Researcher: The target is a type II toxin-antitoxin system RelE/ParE family toxin from Chromatiaceae.

Target sequence: MRDLKKIRDRAVLAAVKLVLEQLETADTLEAIPELRKLAGASGFYRIKVGDYRIGLSISDGVLECVRCLHRRDIYKRFP

Starting nanobody, numbered sequentially like the target: EVQLVESGGGVVQPGGSLRLSCVASRISSLPLAKAWYRQTPGNQRDWLATIRGTGSTDYADSVKGRFTVSRDNAKNTVYLQMNSLRPEDTALYYCRDRLLDYWGQGTLVTVSS

The two are predicted to dock like this:
């Protein structure tokens, strides 16, 4: 995910890594903390990580980590 | 659409070995957890083993020490190595993506003398 290369805060990067590991181990989407479906955009979700958001697409049995942006940017640039 | 395709089933004698494969036709951005189940006619699917994207594994007591799950993320494939097979291991074996909750069609294993 190219967005991570723009983030220089190591604490933010570590927090994002932990959330991605939660996705790798979780039994259900409901078990993922701070996961929210985006209004008006079927199949799109975001996960809150401090001031950042991970934008996800889930469709046709595939999960894509599409964006990781600051909260001020994510809702106008994602999906 | 994504498909999980199991293969490697067949007929083996008691004490024999088989290796099952589960290939996903499309790749998620992350290595998602996969699990193996088996089913006999008229019964629920029984969980056997899980392998997570982190590499951690868990096994049902009935197969510990005989079955080993592994993965090759470059091939988008999960394996189940089955050793010391018994007649009661005869079943249809399924691969499942746990998070997204989809199943393969299964591969048949028959353990018979």
């Amino acid at each position: 995910m190219r967005d991570l290369k723009k983030i220089r805060d190591r604490a933010v990067l570590a927090a994002v890594k932990l959330v991605l590991e939660q996705l790798e181990t979780a039994d259900t989407l409901e078990a993922i903390p701070e996961l929210r479906k985006l209004a008006g955009a079927s199949g799109f979700y975001r996960i809150k990580v401090g001031d950042y958001r991970i934008g996800l697409s889930i469709s046709d049995g595939v999960l894509e980590c599409v964006r990781c942006l600051h909260r001020r940017d994510i809702y106008k640039r994602f999906p | 659409e994504v498909q999980l395709v199991e293969s490697g089933g067949g007929v083996v004698q008691p004490g024999g070995s088989l290796r099952l494969s589960c290939v996903a036709s499309r790749i998620s951005s992350l290595p998602l957890a996969k699990a193996w189940y088996r089913q006999t006619p008229g019964n629920q699917r029984d969980w056997l083993a899980t392998i997570r994207g982190t590499g951690s594994t868990d096994y049902a007591d009935s197969v510990k020490g005989r079955f080993t799950v592994s993965r090759d993320n470059a091939k988008n494939t999960v394996y189940l190595q089955m050793n010391s097979l018994r007649p009661e291991d005869t079943a249809l074996y399924y691969c499942r993506d746990r998070l997204l909750d989809y199943w393969g069609q299964g591969t048949l294993v028959t353990v018979s003398s």

Modeller: Every structure and binding outcome here comes from computation, not measurement.

Researcher: Is P31A, in the binder's CDR1, tolerated without loss of affinity?

Modeller: No, predicted affinity falls sharply. In the parent sequence, P31 rests against the target's E24, whereas the mutant has no reliable docked arrangement. Proline restricts the backbone, so alanine may sacrifice loop shape as well as contact surface.

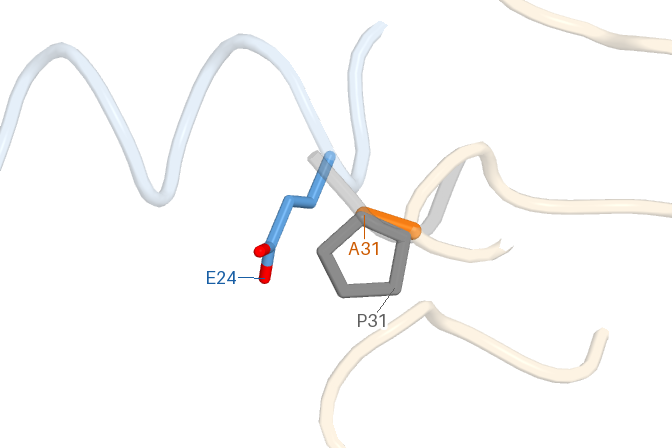
P31A beside the target's E24, with the old side chain gray, the new one orange and target residues blue. Each close-up shows one of several predicted models, with close polar atoms joined by dashes; only those that persist from model to model count as bonds in the text.

Researcher: Is P31H an upgrade over the parent sequence for binding?

Modeller: No, it's a large predicted downgrade, again without a trustworthy model of the complex. Histidine could in principle hydrogen-bond to the target's E24, but its ring probably cannot stand in for one that closes onto the backbone.

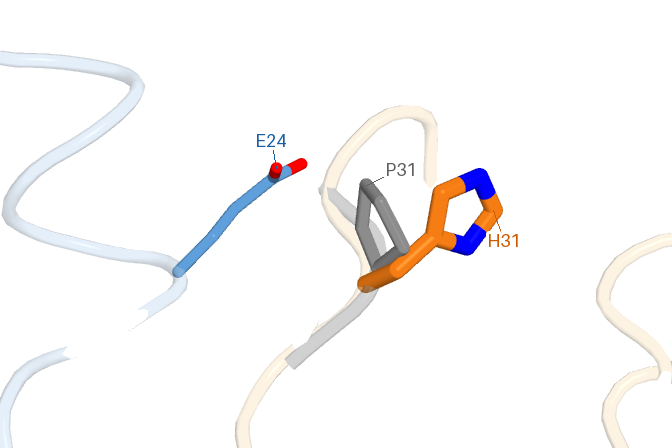
P31H with the target's E24.

Researcher: Does the binder bind the target better with S29H, also in CDR1?

Modeller: No, it is predicted to bind far worse. The binder's S29 hydrogen-bonds to the backbone of target L63 and C65 and lies against E64 and C65. Histidine keeps the hydrogen bonds but loses the packing on C65. In the binder's framework, V2 leaves target G61 while Q3 reaches D60 and G61. The larger ring may sit poorly against this strand, though these shifts hardly explain so large a drop.

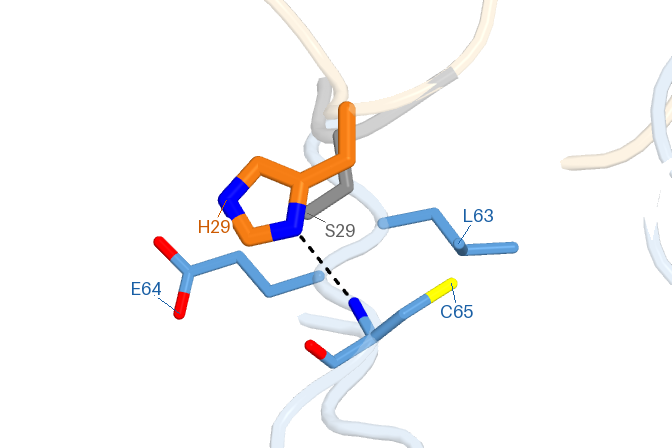
S29H with target residues L63, E64 and C65.

Researcher: Is R26F tolerated without loss of affinity?

Modeller: No, the computed loss is large. The binder's R26, in CDR1, leans on target V62, and with phenylalanine no convincing complex emerges. A hydrophobic ring might seem suited to valine, but arginine's flexible stem can pack while its charged tip stays in water, which may matter here.

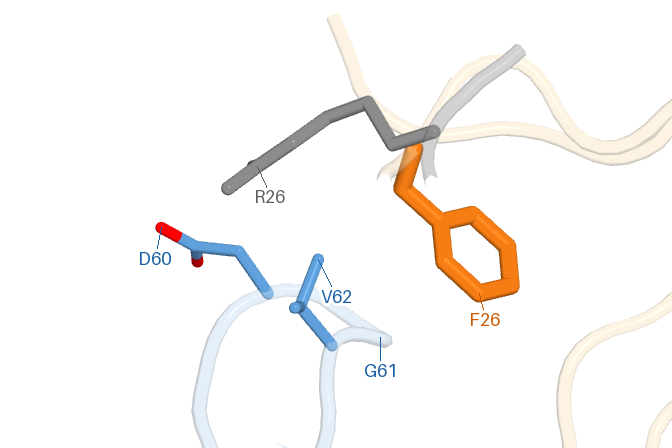
R26F with target residues D60, G61 and V62.

Researcher: Is L99P, in CDR3, an upgrade for binding?

Modeller: Yes, it's a predicted upgrade, and this mutant becomes the parent sequence. Leucine touches target A26, T28 and L29, and proline keeps T28 and L29. Elsewhere, the binder's R52 gains a salt bridge to target D27 and its E1 meets target D60, while its Y102 loses a hydrogen bond to the backbone of target G61. A smaller, stiffer residue plausibly lets the binder settle better against the target loop carrying D27.

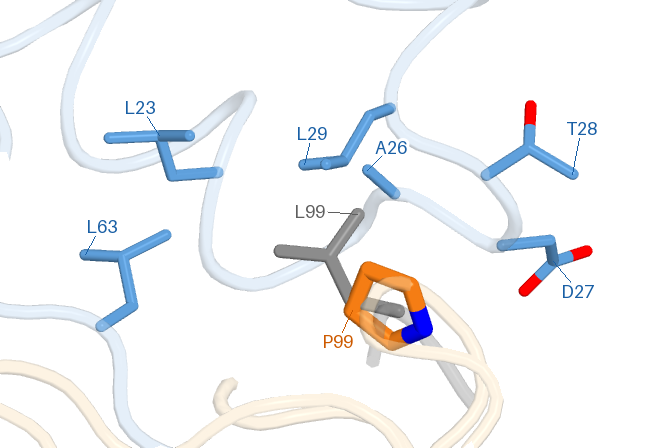
L99P with target residues L23, A26, D27, T28, L29 and L63.

Researcher: Does the binder bind better with S29R?

Modeller: No, far worse in the prediction. Serine's contacts along target L63 to C65 give way to an uncertain placement of the binder. Arginine could pair with target E64, but as with histidine, there may be too little room where the backbones meet.

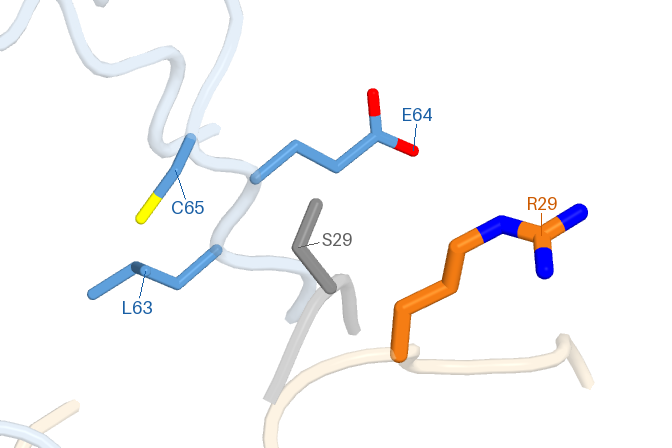
S29R with target residues L63, E64 and C65.

Researcher: Is P31R tolerated without loss of affinity?

Modeller: No, much of the predicted affinity is lost. Where proline simply packs, arginine makes a salt bridge and a backbone hydrogen bond to target E24. However, the binder's S28 stops packing on target L63, and its E1 and V2 lose, respectively, packing and a backbone hydrogen bond at target D60. An attractive charge pair apparently cannot repay the loss of proline's hold on the loop.

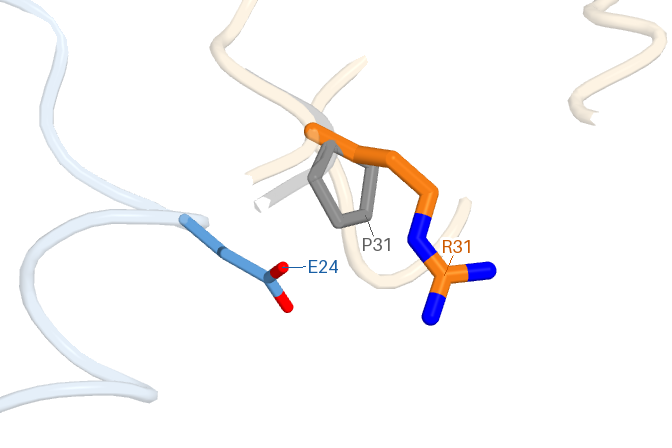
P31R with the target's E24.

Researcher: Is G53S, in CDR2, an upgrade over the parent sequence?

Modeller: No, it's a steep downgrade in modelled binding. The binder's G53 forms a backbone-to-backbone hydrogen bond with target E24, and the mutant cannot be docked with confidence. Glycine allows close approach and unusual backbone angles, and even a serine side chain could interfere with either.

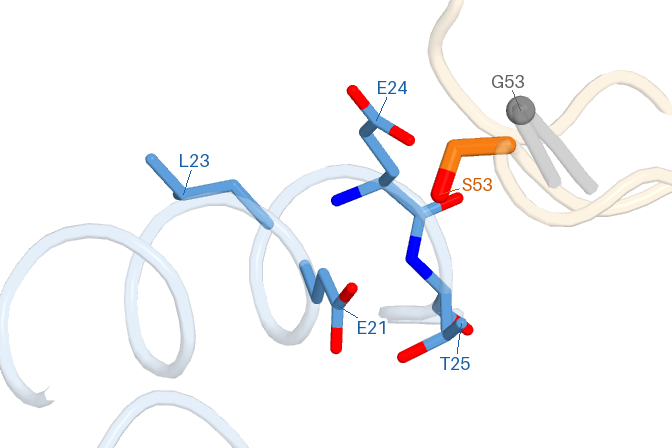
G53S overlaid on the parent's pose, with target residues E21, L23, E24 and T25.

Researcher: Does the binder bind better with L32F, in CDR1?

Modeller: No, it is expected to bind much worse. In the parent sequence, L32 nestles against target L63, but phenylalanine leaves the binding mode unresolved. Both side chains are hydrophobic, so the trouble is more likely the size and flat shape of the ring.

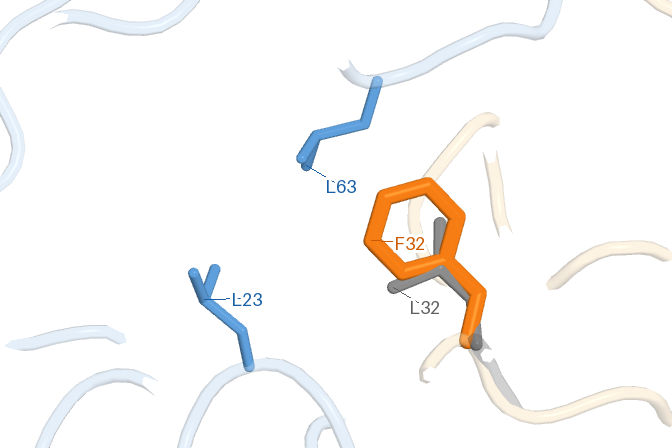
L32F overlaid on the parent's pose, with target residues L23 and L63.

Researcher: Is R26I tolerated without loss of affinity?

Modeller: No, predicted affinity drops heavily. Arginine's contact with target V62 is replaced by no dependable pose at all. With both a branched and an aromatic residue faring badly, hydrophobicity alone seems insufficient. Arginine's reach or its charge, near target D60, may count, although no salt bridge is modelled for it.

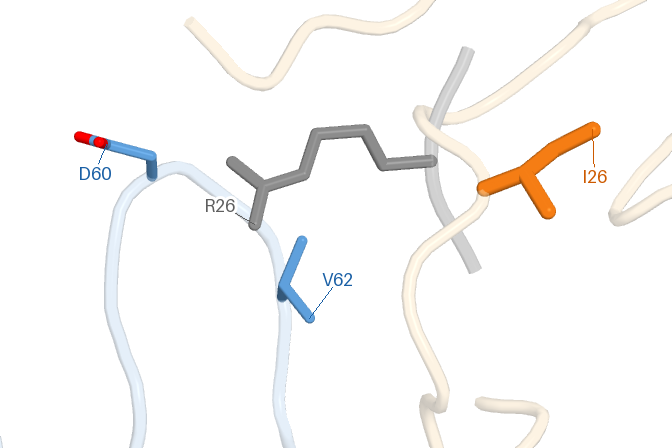
R26I with target residues D60 and V62.

Researcher: Is A33Y, in CDR1, an upgrade for binding?

Modeller: No, it's a major predicted downgrade. The binder's A33 only grazes target E24, A26 and D27, and the tyrosine mutant yields no credible complex. Light contact need not mean spare room, and tyrosine probably overfills the space.

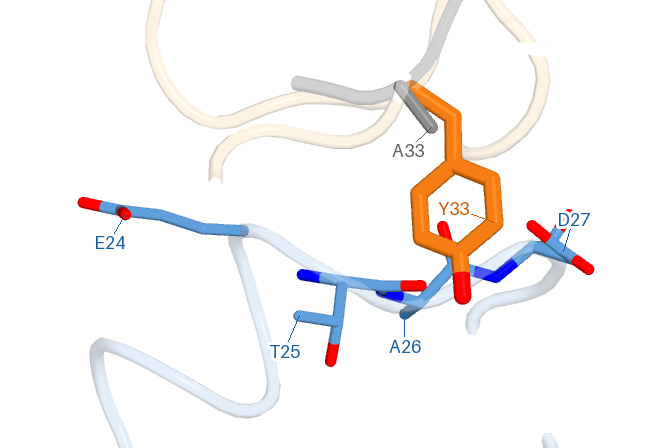
A33Y overlaid on the parent's pose, with target residues E24, T25, A26 and D27.

Researcher: Does the binder bind better with R52S, in CDR2?

Modeller: No, the prediction is worse. Arginine packs on target T25, hydrogen-bonds to its backbone and forms the salt bridge with D27. Serine retains only the packing. The binder's T54 picks up target E24, but its E1 and V2 lose contacts around target D60 and G61. A short, neutral side chain cannot replace the charge pair, which likely contributes to the decline.

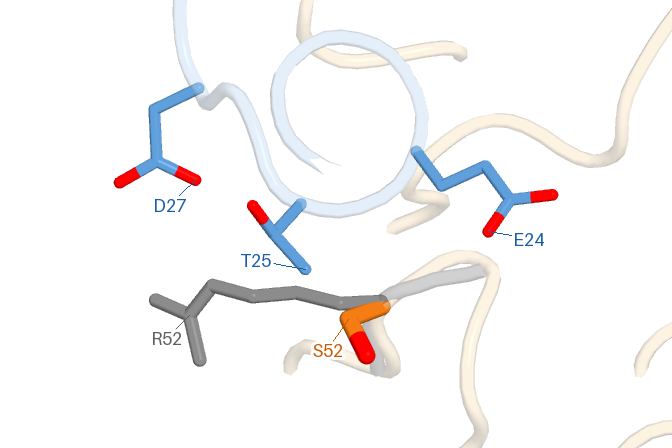
R52S with target residues E24, T25 and D27.

Researcher: Is L30Y, in CDR1, tolerated without loss of affinity?

Modeller: No, some predicted affinity is lost. Leucine sits on L23 and E24 of the target helix, and tyrosine extends that to L20 and C65. The binder's L32 also gains target L23, and its L100 gains I58, but its E1 and V2 give up contacts at target D60 and G61, including the backbone hydrogen bond. The bulkier ring may shift the binder, improving local coverage at a cost elsewhere.

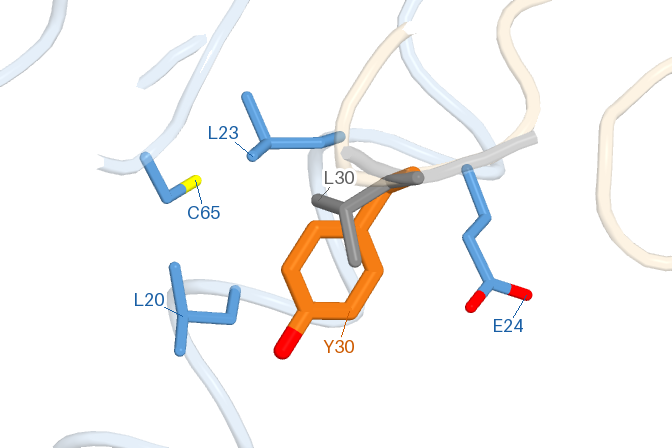
L30Y with target residues L20, L23, E24 and C65.

Researcher: Is S29L an upgrade over the parent sequence?

Modeller: No, it's a severe computed downgrade. Serine's hydrogen bonds to target L63 and C65 have no reliable counterpart, because the mutant's pose is uncertain. Histidine, arginine and leucine differ in chemistry but all exceed serine in size, which points to a tight site.

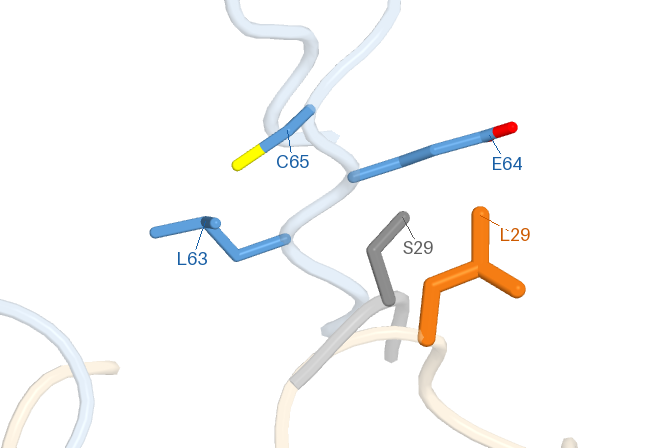
S29L with target residues L63, E64 and C65.

Researcher: Does the binder bind better with Y102R, in CDR3?

Modeller: No, it is modelled as far worse. Both side chains touch target G61, but in the mutant the binder's P99 loses target T28 and its E1 loses D60. A flat ring may cover a glycine and support CDR3 better than a flexible chain, though these modest changes only partly account for the result.

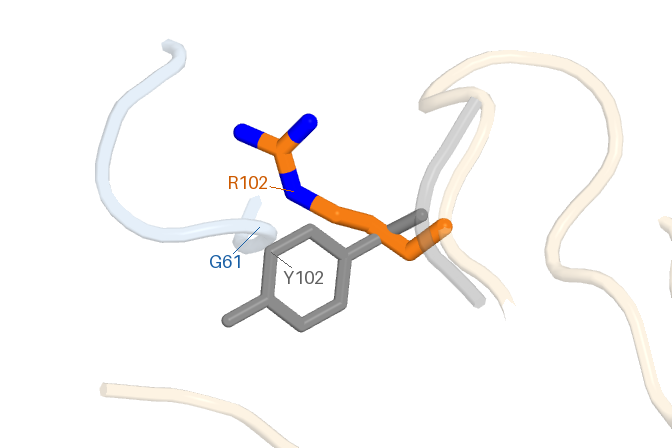
Y102R with the target's G61.

Researcher: Is S28Y, in CDR1, tolerated without loss of affinity?

Modeller: No, the expected loss is large. The binder's S28 lies against target L63 and hydrogen-bonds to its backbone, while the mutant finds no well-defined placement. Tyrosine also has a hydroxyl, but probably holds it too far out, on a ring that crowds the strand.

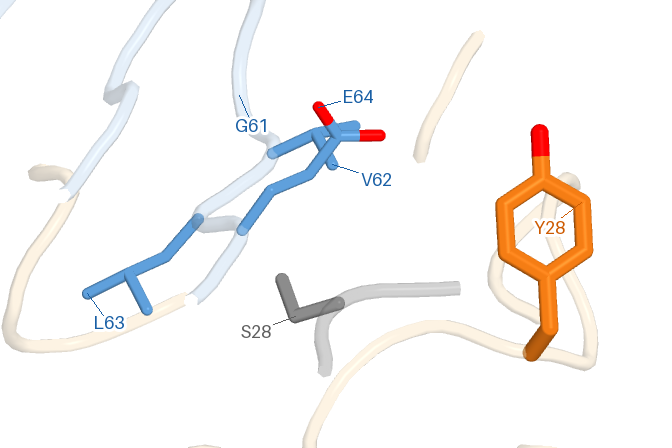
S28Y overlaid on the parent's pose, with target residues G61, V62, L63 and E64.

Researcher: Is T54P, in CDR2, an upgrade for binding?

Modeller: Yes, it's a predicted upgrade, and it joins L99P in the parent sequence. Threonine touches target T25, whereas proline packs against both E24 and T25. Its ring may fit the end of the helix more closely while steadying the turn beside the binder's G53.

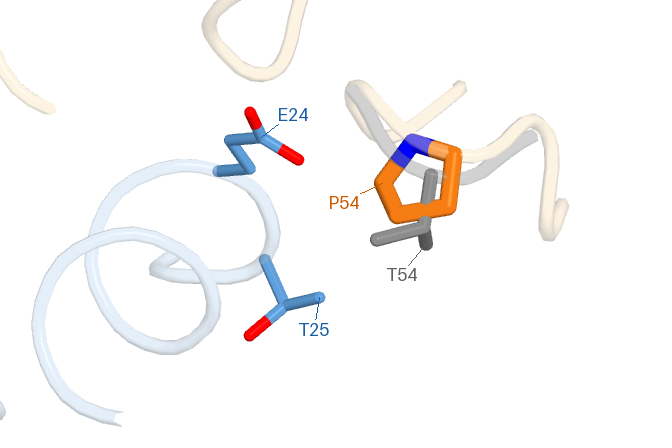
T54P with target residues E24 and T25.

Researcher: Does the binder bind better with P31Q?

Modeller: No, predicted binding is worse. Proline's packing on target E24 is exchanged for a backbone hydrogen bond to that residue. Meanwhile, the binder's S28 stops packing on target L63, and its S29 loses both the backbone hydrogen bond with L63 and contact with E64. As with arginine, a local gain comes with losses along the strand, suggesting that proline organizes CDR1.

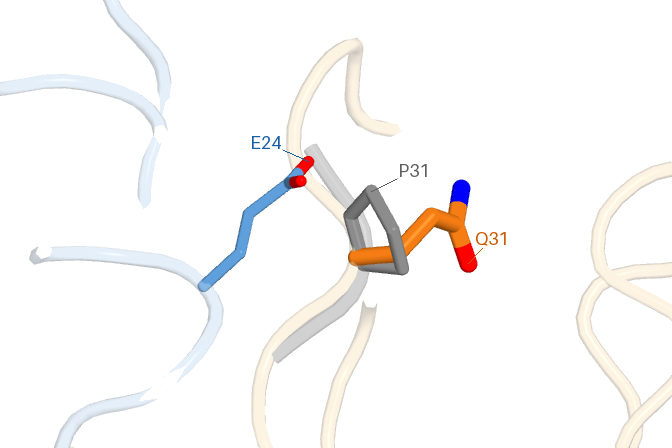
P31Q with the target's E24.

Researcher: Which design comes out best overall?

Modeller: The one carrying L99P and T54P, which has a confidently modelled interface and is predicted to bind better than the starting nanobody.

Its sequence is: EVQLVESGGGVVQPGGSLRLSCVASRISSLPLAKAWYRQTPGNQRDWLATIRGPGSTDYADSVKGRFTVSRDNAKNTVYLQMNSLRPEDTALYYCRDRPLDYWGQGTLVTVSS

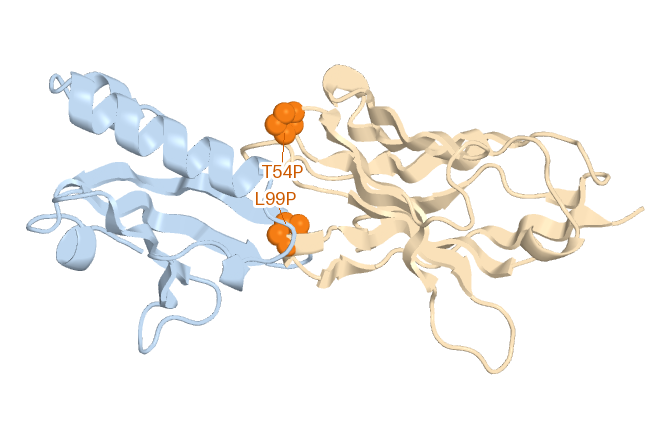
The final complex, with the target pale blue, the binder pale orange and the side chains that differ from the start as orange spheres.

Researcher: What does this target want from a binder?

Modeller: The predictions favor a close fit to two neighboring features, the target's strand from V62 to C65 and its helix and loop from L20 to L29. Along the strand, they favor small serines at binder positions 28 and 29 for backbone hydrogen bonding, arginine at 26 over target V62, and leucine at 32 against target L63. On the helix, they favor leucine at binder position 30, proline at 31, glycine at 53 and proline at 54, all touching target E24, with a small alanine at 33.

At the target loop, the preferred arrangement has the binder's R52 paired with D27 and its P99 against T28 and L29. The binder's aromatic Y102 covers target D60 and G61. Its Q3, R98 and L100 also make contact, but their preferences are untested.

The predictions argue against adding bulk at binder positions 28, 29, 30, 32, 33 or 53, replacing P31 or Y102, and giving up the arginines at 26 and 52. They also discourage chasing an extra salt bridge or wider packing when it disturbs the fit elsewhere. Both favorable substitutions place a compact, rigid proline at an existing contact.